Interviewer: The target is the BolA family transcriptional regulator from Nitrobacter sp. 62-13, with the sequence: MSSHPTDFQGSVIDALREAIEQQIDNSQARVDGGGGHFNIDVTSPVFAGMSTLERQRLVYGAIAHLMRGDRPPVHAVDSLKTRTPAAS

The starting minibinder is: NAAKKAKKLIKKVLKLLKKLAKGDDSEAKEEARSVVREAFKIFDDDDDDFNPFINVLFQLKGALNKESYSKSEFRDIQKRVVKALKEYEKELQ

Co-folded model of the target and the binder:
Amino acid sequence: MSSHPTDFQGSVIDALREAIEQQIDNSQARVDGGGGHFNIDVTSPVFAGMSTLERQRLVYGAIAHLMRGDRPPVHAVDSLKTRTPAAS
Amino acid sequence: NAAKKAKKLIKKVLKLLKKLAKGDDSEAKEEARSVVREAFKIFDDDDDDFNPFINVLFQLKGALNKESYSKSEFRDIQKRVVKALKEYEKELQ
């Protein structure tokens, strides 16, 4: 039994940001969008030395629970950018 | 260039999406899962920041792993694959 079924439409942006920042060390996520389609921009030193696919797998892994199921709040990530905070 | 190597696989994905946009075809789904895995193996070796296929392939992977079938979801993915192929061809000139 889930503890709090809430209206994800009003808080999906927050859920995405929180999931990324909880899972990816020292990260800052900026999220916008709606209607099941979102743009995500993540900064973290963890990305240093990773390929683009490795970085995207890490982010997609962090948000997978929001994309899973038959009626998920996230249908697609239209733009995913991953950055390091400084040249590493 | 990984996107060039994967282009044949992406066109195969598009053909499978034409079937999946019309109905719940379990053989097409299984073949699509295999093609997506093959494409990601090619992309694993790529350091190139330009690859217009990655996001749509993640969306397709998610759709293929759902217990239910959504025609409209596969139609959306089909449109995004066509757009990604056009973007890739434009970058090649």
């Amino acid at each position: 039994m889930s503890s709090h079924p809430t209206d994800f439409q009003g808080s999906v942006i927050d859920a995405l940001r929180e999931a990324i920042e909880q899972q990816i060390d020292n990260s800052q996520a900026r999220v916008d969008g709606g209607g099941g389609h979102f743009n995500i921009d993540v900064t973290s030193p963890v990305f240093a030395g990773m390929s683009t696919l490795e970085r995207q797998r890490l982010v997609y892994g962090a948000i997978a629970h929001l994309m899973r199921g038959d009626r998920p709040p996230v249908h697609a990530v239209d733009s995913l950018k991953t950055r390091t905070p400084a040249a590493s | 260039n990984a996107a060039k190597k994967a282009k044949k696989l992406i066109k195969k994905v598009l053909k499978l999406l034409k079937k999946l946009a019309k109905g719940d075809d379990s053989e097409a789904k299984e073949e699509a899962r295999s093609v997506v895995r093959e494409a990601f193996k090619i992309f694993d070796d790529d350091d190139d920041d330009f690859n217009p296929f990655i996001n749509v392939l993640f969306q397709l992977k998610g759709a293929l792993n759902k217990e239910s079938y959504s025609k409209s979801e596969f139609r959306d993915i089909q449109k995004r694959v066509v757009k990604a192929l056009k973007e890739y061809e434009k970058e090649l000139q």

Designer: Every structure and outcome here is a prediction, and none rests on a binding measurement.

Interviewer: The first variant makes the substitutions D44K and I77M in the binder. What do the old residues touch?

Designer: D44, in a loop, forms a salt bridge with target R57, while I77 in helix 4 has no lasting contact. Predicted affinity rises sharply, and this becomes the running best. The pose shifts: the backbone of K44 hydrogen-bonds to target S51, and binder D46 bonds to target T52. M77 makes no stable contact. The new placement may outweigh the salt bridge, though neither substitution can be credited alone.

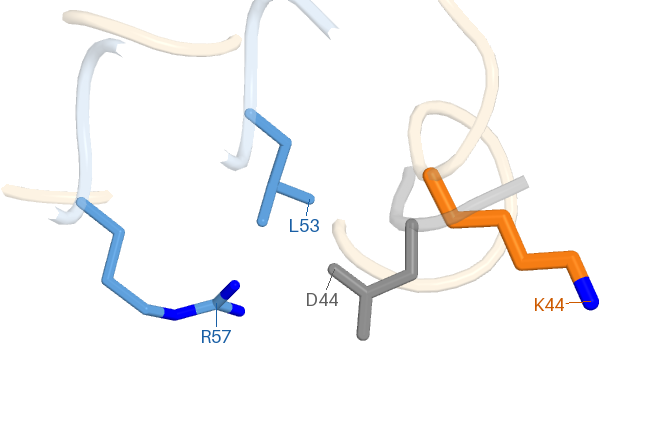
D44K beside target L53 and R57, with the old side chain in gray, the new one in orange and target residues in blue. These views use one predicted model apiece and draw its polar contacts as dashes; the text counts only contacts that most of the models share.

Interviewer: What about A2K with F50A?

Designer: A2 in helix 1 is off the interface, and F50 in helix 3 rests against target L80 and K81. The pair is predicted to be damaging, so it is dropped. A50 loses that packing, and binder D47 loses a salt bridge with target R55. Removing the ring probably leaves this stretch less well supported.

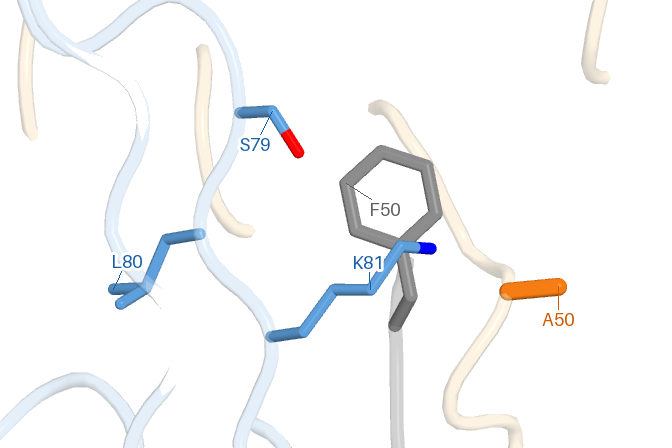
F50A with target S79, L80 and K81.

Interviewer: And R80N with E91Q, both in helix 4?

Designer: R80 only grazes target A76, and E91 has no regular partner. Predicted affinity falls steeply, and the running best stands. No reliable pose emerges, which such sparse contacts cannot explain. Asparagine's low helix propensity could contribute.

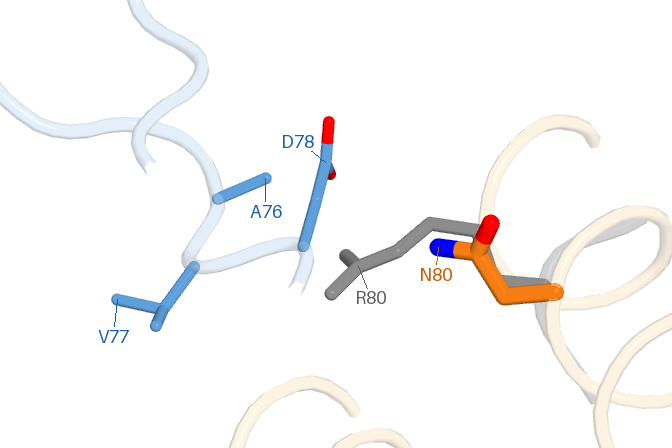
R80N laid onto the earlier pose, near target A76, V77 and D78.

Interviewer: What happens with D48L and D49E, early in helix 3?

Designer: The backbone of D48 hydrogen-bonds to target T52. D49 forms a salt bridge with target R55, bonds backbone to backbone with T82 and lies against R83. The variant is predicted to be severely damaging and is discarded. Its placement is uncertain, so I cannot describe new contacts. Aspartates often stabilize the start of a helix, and these replacements may do that less well.

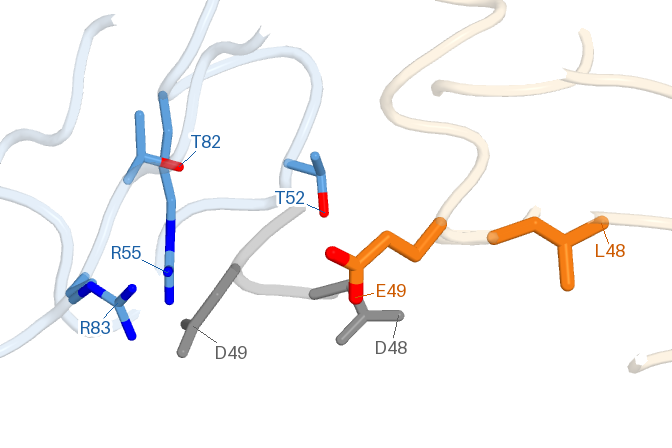
D48L and D49E laid onto the earlier pose, with target T52, R55, T82 and R83.

Interviewer: Suppose D48N is paired with F43Y.

Designer: D48 has that backbone bond, and F43 in helix 2 brushes target L53. Predicted affinity drops a long way, so neither is kept. Both new residues preserve those contacts, but binder K44 and D46 lose backbone bonds to target S51 and T52. The added hydroxyl or the missing charge may disturb the loop between the two positions.

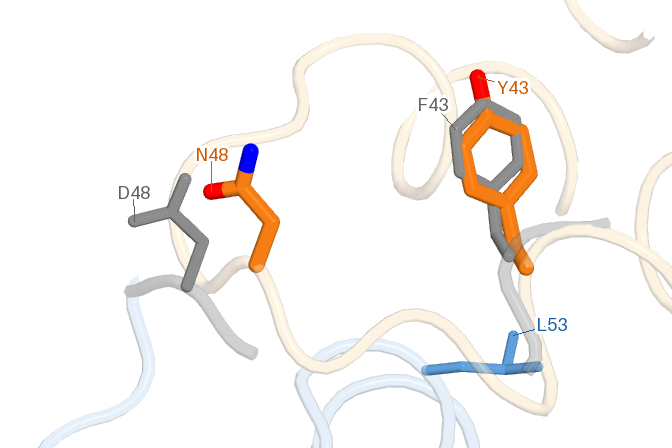
D48N and F43Y, with the old binder laid onto the new pose and target L53 drawn.

Interviewer: How do N51Q and L92N fare?

Designer: N51 in helix 3 lightly touches target T52 and Q56, while L92 in helix 4 is away from the interface. The predicted loss of affinity is large, and the variant is set aside. It has no dependable pose. Glutamine may be too long here, or losing the leucine may weaken the binder's fold.

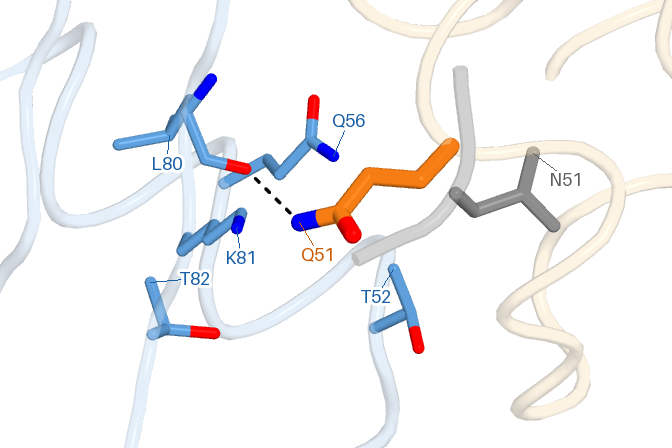
N51Q with target T52, Q56, L80, K81 and T82.

Interviewer: What does G62I do on its own?

Designer: G62 in helix 3 has no persistent target contact. The substitution is predicted to be advantageous and joins the running best. I62 packs against target Y60, A64 and M67, and binder Q59 also reaches M67. The backbone bonds from binder K44 and D46 disappear, so covering this hydrophobic patch seems worth more than they are. Replacing glycine may also steady the helix.

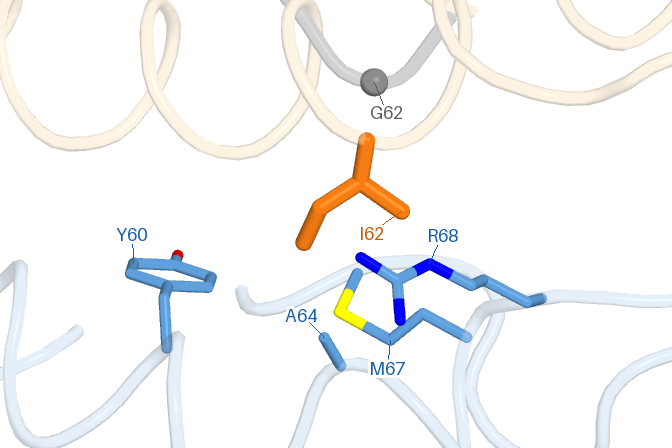
G62I with target Y60, A64, M67 and R68.

Interviewer: And I54R, in the same helix?

Designer: I54 sits against target T52, L53 and Q56. Predicted affinity falls, so isoleucine stays. Arginine touches the same residues, which suggests that the chemistry matters: a flexible, charged side chain probably suits the surface around L53 less well than a compact hydrophobic one.

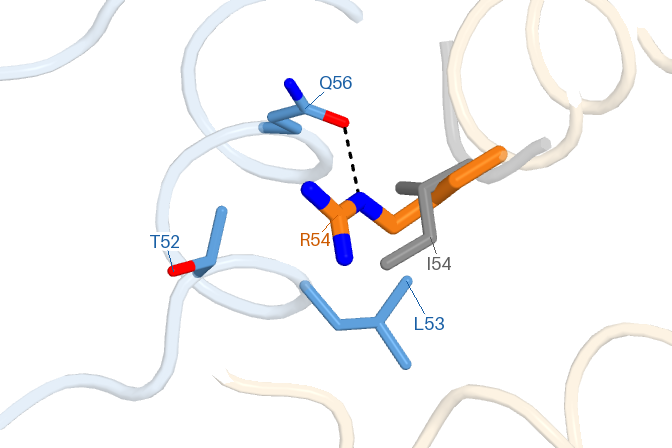
I54R with target T52, L53 and Q56.

Interviewer: What comes of combining V13I, E73M and R80I?

Designer: V13 in helix 1 and E73 in helix 4 have no settled contacts, while R80 now packs against target A76. Predicted affinity rises, and all three are carried forward. I80 just reaches target A76 and D78, and the other two still lack stable contacts. Binder N55 gains packing with target Y60, and binder Q59 with target A76, so helix 3 may seat better. Arginine appears dispensable at 80, though the credit cannot be divided.

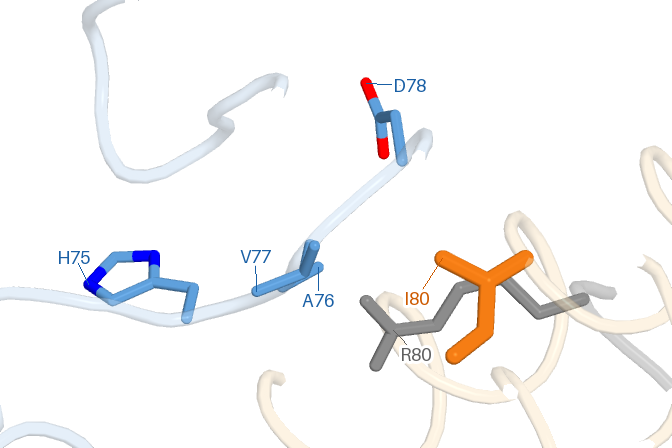
R80I with target H75, A76, V77 and D78.

Interviewer: What if D46A and N51A go in together?

Designer: At this stage neither D46 in the loop nor N51 holds a target contact. The pair is predicted to be advantageous, giving a new running best. A46 skims target T52, and the backbone of A51 bonds to target Q56. Binder K44 regains target S51, binder D48 bonds to target T52, and binder K66 switches from the backbone of target M67 to that of G69. The packing just gained by N55 and Q59 goes. Smaller side chains may allow a closer approach, which would also fit the N51Q result.

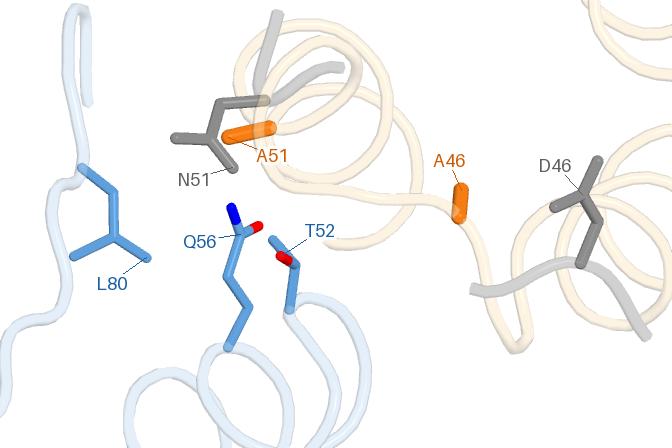
N51A and D46A with target T52, Q56 and L80.

Interviewer: What about A28V and I42V, in helix 2?

Designer: Neither original residue engages the target. Predicted affinity goes up, and both enter the running best. The valines make no lasting contact either, although binder S68 gains a hydrogen bond to the backbone of target G69. Any benefit is presumably indirect, perhaps through packing within the binder.

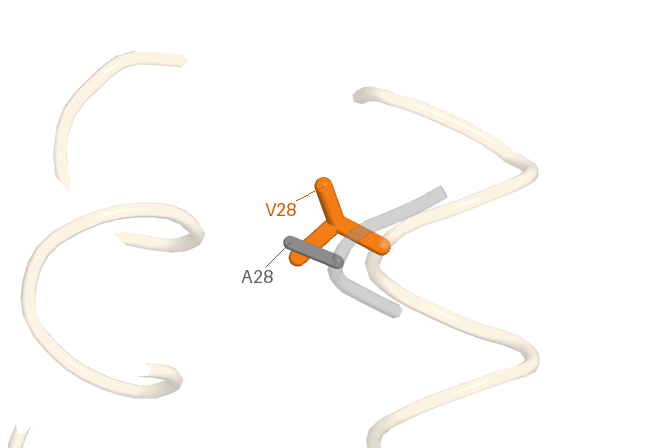
A28V, with no target residue close enough to be drawn.

Interviewer: How does F43L do alone?

Designer: F43 still makes only glancing contact with target L53. The substitution is predicted to be damaging and is not adopted. Leucine brushes L53 too, but binder I62 loses target Y60 and binder S68 loses its bond to target G69, while binder K66 gains one to target M67. Phenylalanine may help hold the binder's helices in position.

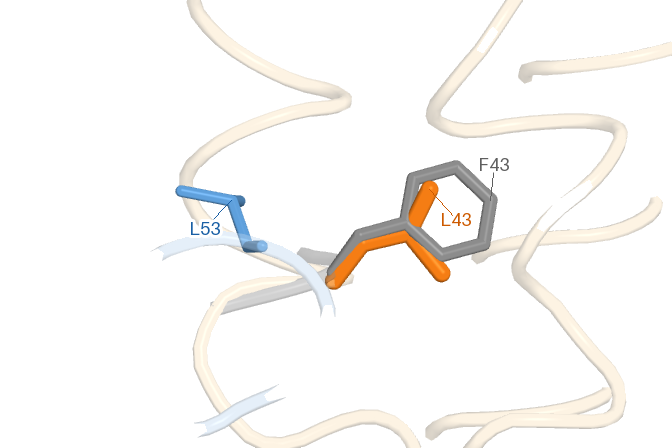
F43L beside target L53.

Interviewer: And F43L together with S68K?

Designer: F43 is as before, and S68, in a loop, bonds to the backbone of target G69 and lies against D70. Predicted affinity declines, leaving the running best unchanged. L43 still grazes target L53, but K68 finds no stable partner despite the acidic D70 nearby. Binder K66 trades target G69 for M67, and binder M73 loses target H75. Since F43L is unfavorable alone, the lysine's share is unclear.

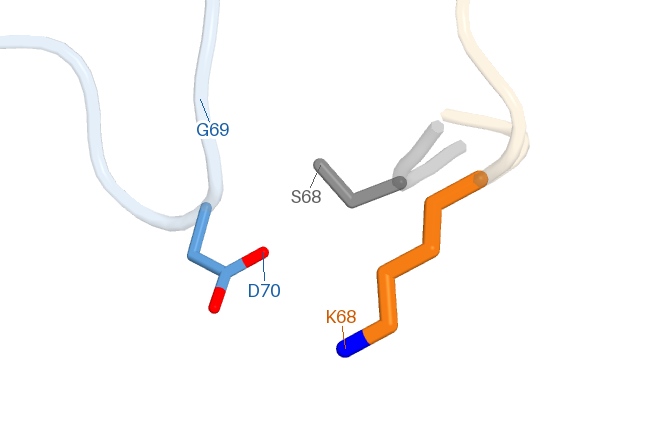
S68K with target G69 and D70.

Interviewer: What is the result of F40L with Y69V?

Designer: F40 in helix 2 packs against target L53, while the loop residue Y69 has no consistent contact. Predicted affinity falls, so both aromatics stay. L40 still meets L53 and V69 gains no partner, but binder I62 and S68 again lose target Y60 and G69, respectively. Either ring might support the shape of the binding face.

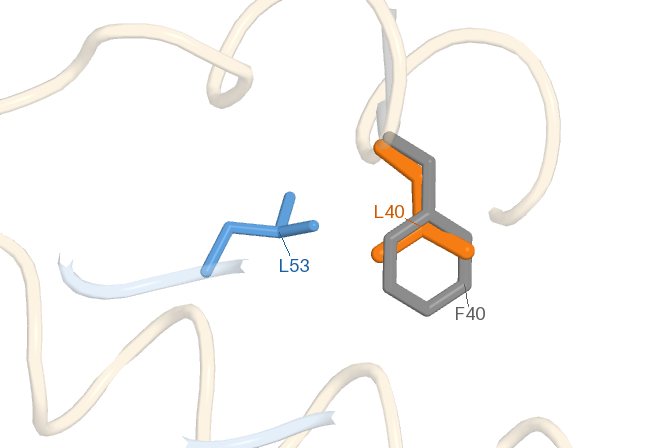
F40L beside target L53.

Interviewer: And if F43L accompanies Y69I?

Designer: F43 grazes target L53, and Y69 stays off the interface. This combination is predicted to be damaging and is left behind. The new residues' own contacts are unchanged. The losses at binder I62 and S68 recur, and binder I80 leaves target D78, although binder K66 and D76 gain bonds to target M67 and H75, respectively. F43L could account for the outcome without Y69I.

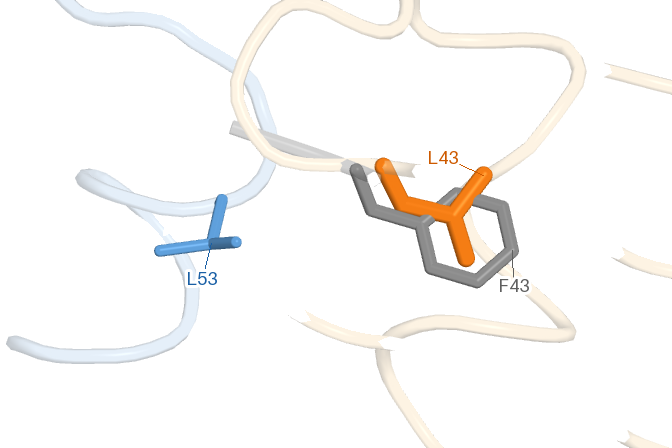
F43L with target L53.

Interviewer: What about K5R and D49T?

Designer: K5 in helix 1 has no firm target contact, and in the current pose neither does D49. The pair is predicted to be tolerated, with affinity about the same, and the running best is retained. Neither replacement gains a contact. Aspartate therefore seems unnecessary at 49 in this design, whatever its earlier role.

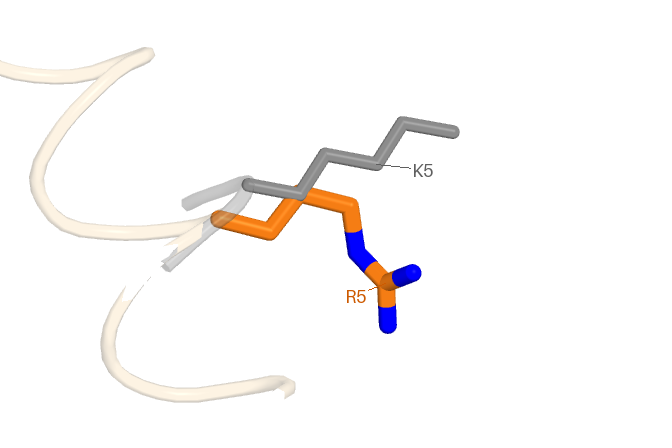
K5R, with no target residue near enough to be shown.

Interviewer: How do K66Q and D76L fare?

Designer: K66, in a loop, bonds to the backbone of target G69. D76 in helix 4 hydrogen-bonds to target H37 and packs against H37 and A76. Predicted affinity falls, and the variant is dropped. Q66 bonds to the backbones of target M67 and G69 and touches R68, while L76 rests on target H75 and A76. The H37 bond is gone, as are the contacts of binder I62 with target Y60 and binder S68 with target G69. Those losses may outweigh the glutamine's gains.

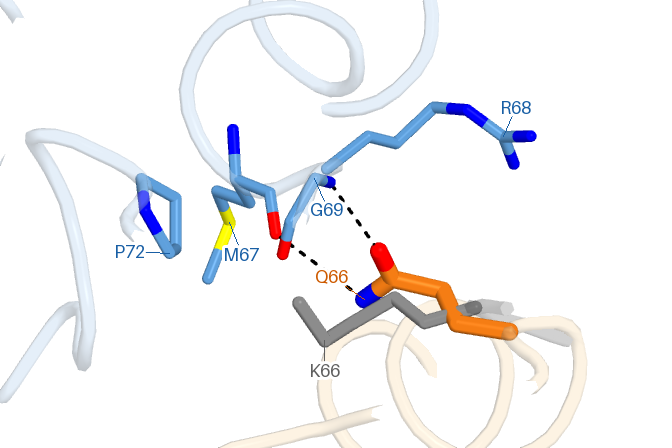
K66Q with target M67, R68, G69 and P72.

Interviewer: Which design is best overall?

Designer: The one carrying V13I, A28V, I42V, D44K, D46A, N51A, G62I, E73M, I77M and R80I. Its predicted affinity is far above that of the start, and its interface is modelled with confidence. Its sequence is: NAAKKAKKLIKKILKLLKKLAKGDDSEVKEEARSVVREAFKVFKDADDDFAPFINVLFQLKIALNKESYSKSMFRDMQKIVVKALKEYEKELQ

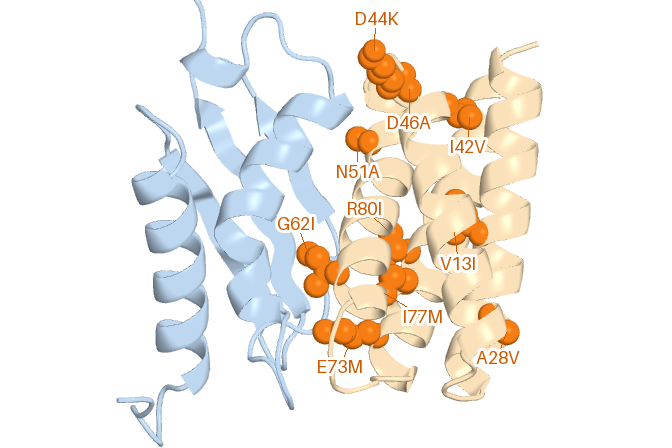
The final complex, with the target in pale blue, the binder in pale orange and side chains that differ from the start as orange spheres.

Interviewer: What does this target want from a binder?

Designer: The predictions favor hydrophobic side chains along the target helix running from T52 to M67. Binder F40 and I54 cover target L53, binder F58 spans target L53, Q56, R57 and Y60, and binder I62 covers target Y60, A64 and M67. Single substitutions support isoleucine at 54 and 62, and phenylalanine at 43 despite its marginal contact.

Around this core, they favor polar groups that can hydrogen-bond. Binder N55 and Q59 both bond to target Y60 and the backbone of V77, binder K66 and S68 to the backbone of target G69, and binder D76 to target H37. Near target S51, T52 and Q56, the favored arrangement uses the backbones of binder K44 and A51 and the aspartate at 48, with small residues at 46 and 51. Binder M73 and I80 add packing on target H75 and D78.

They disfavor arginine at binder position 54 and leucine at 43. With less certainty, because the substitutions come in pairs, they also argue against replacing D48 or D76, shrinking F40 or F50, or placing glutamine at 51 or asparagine at 80.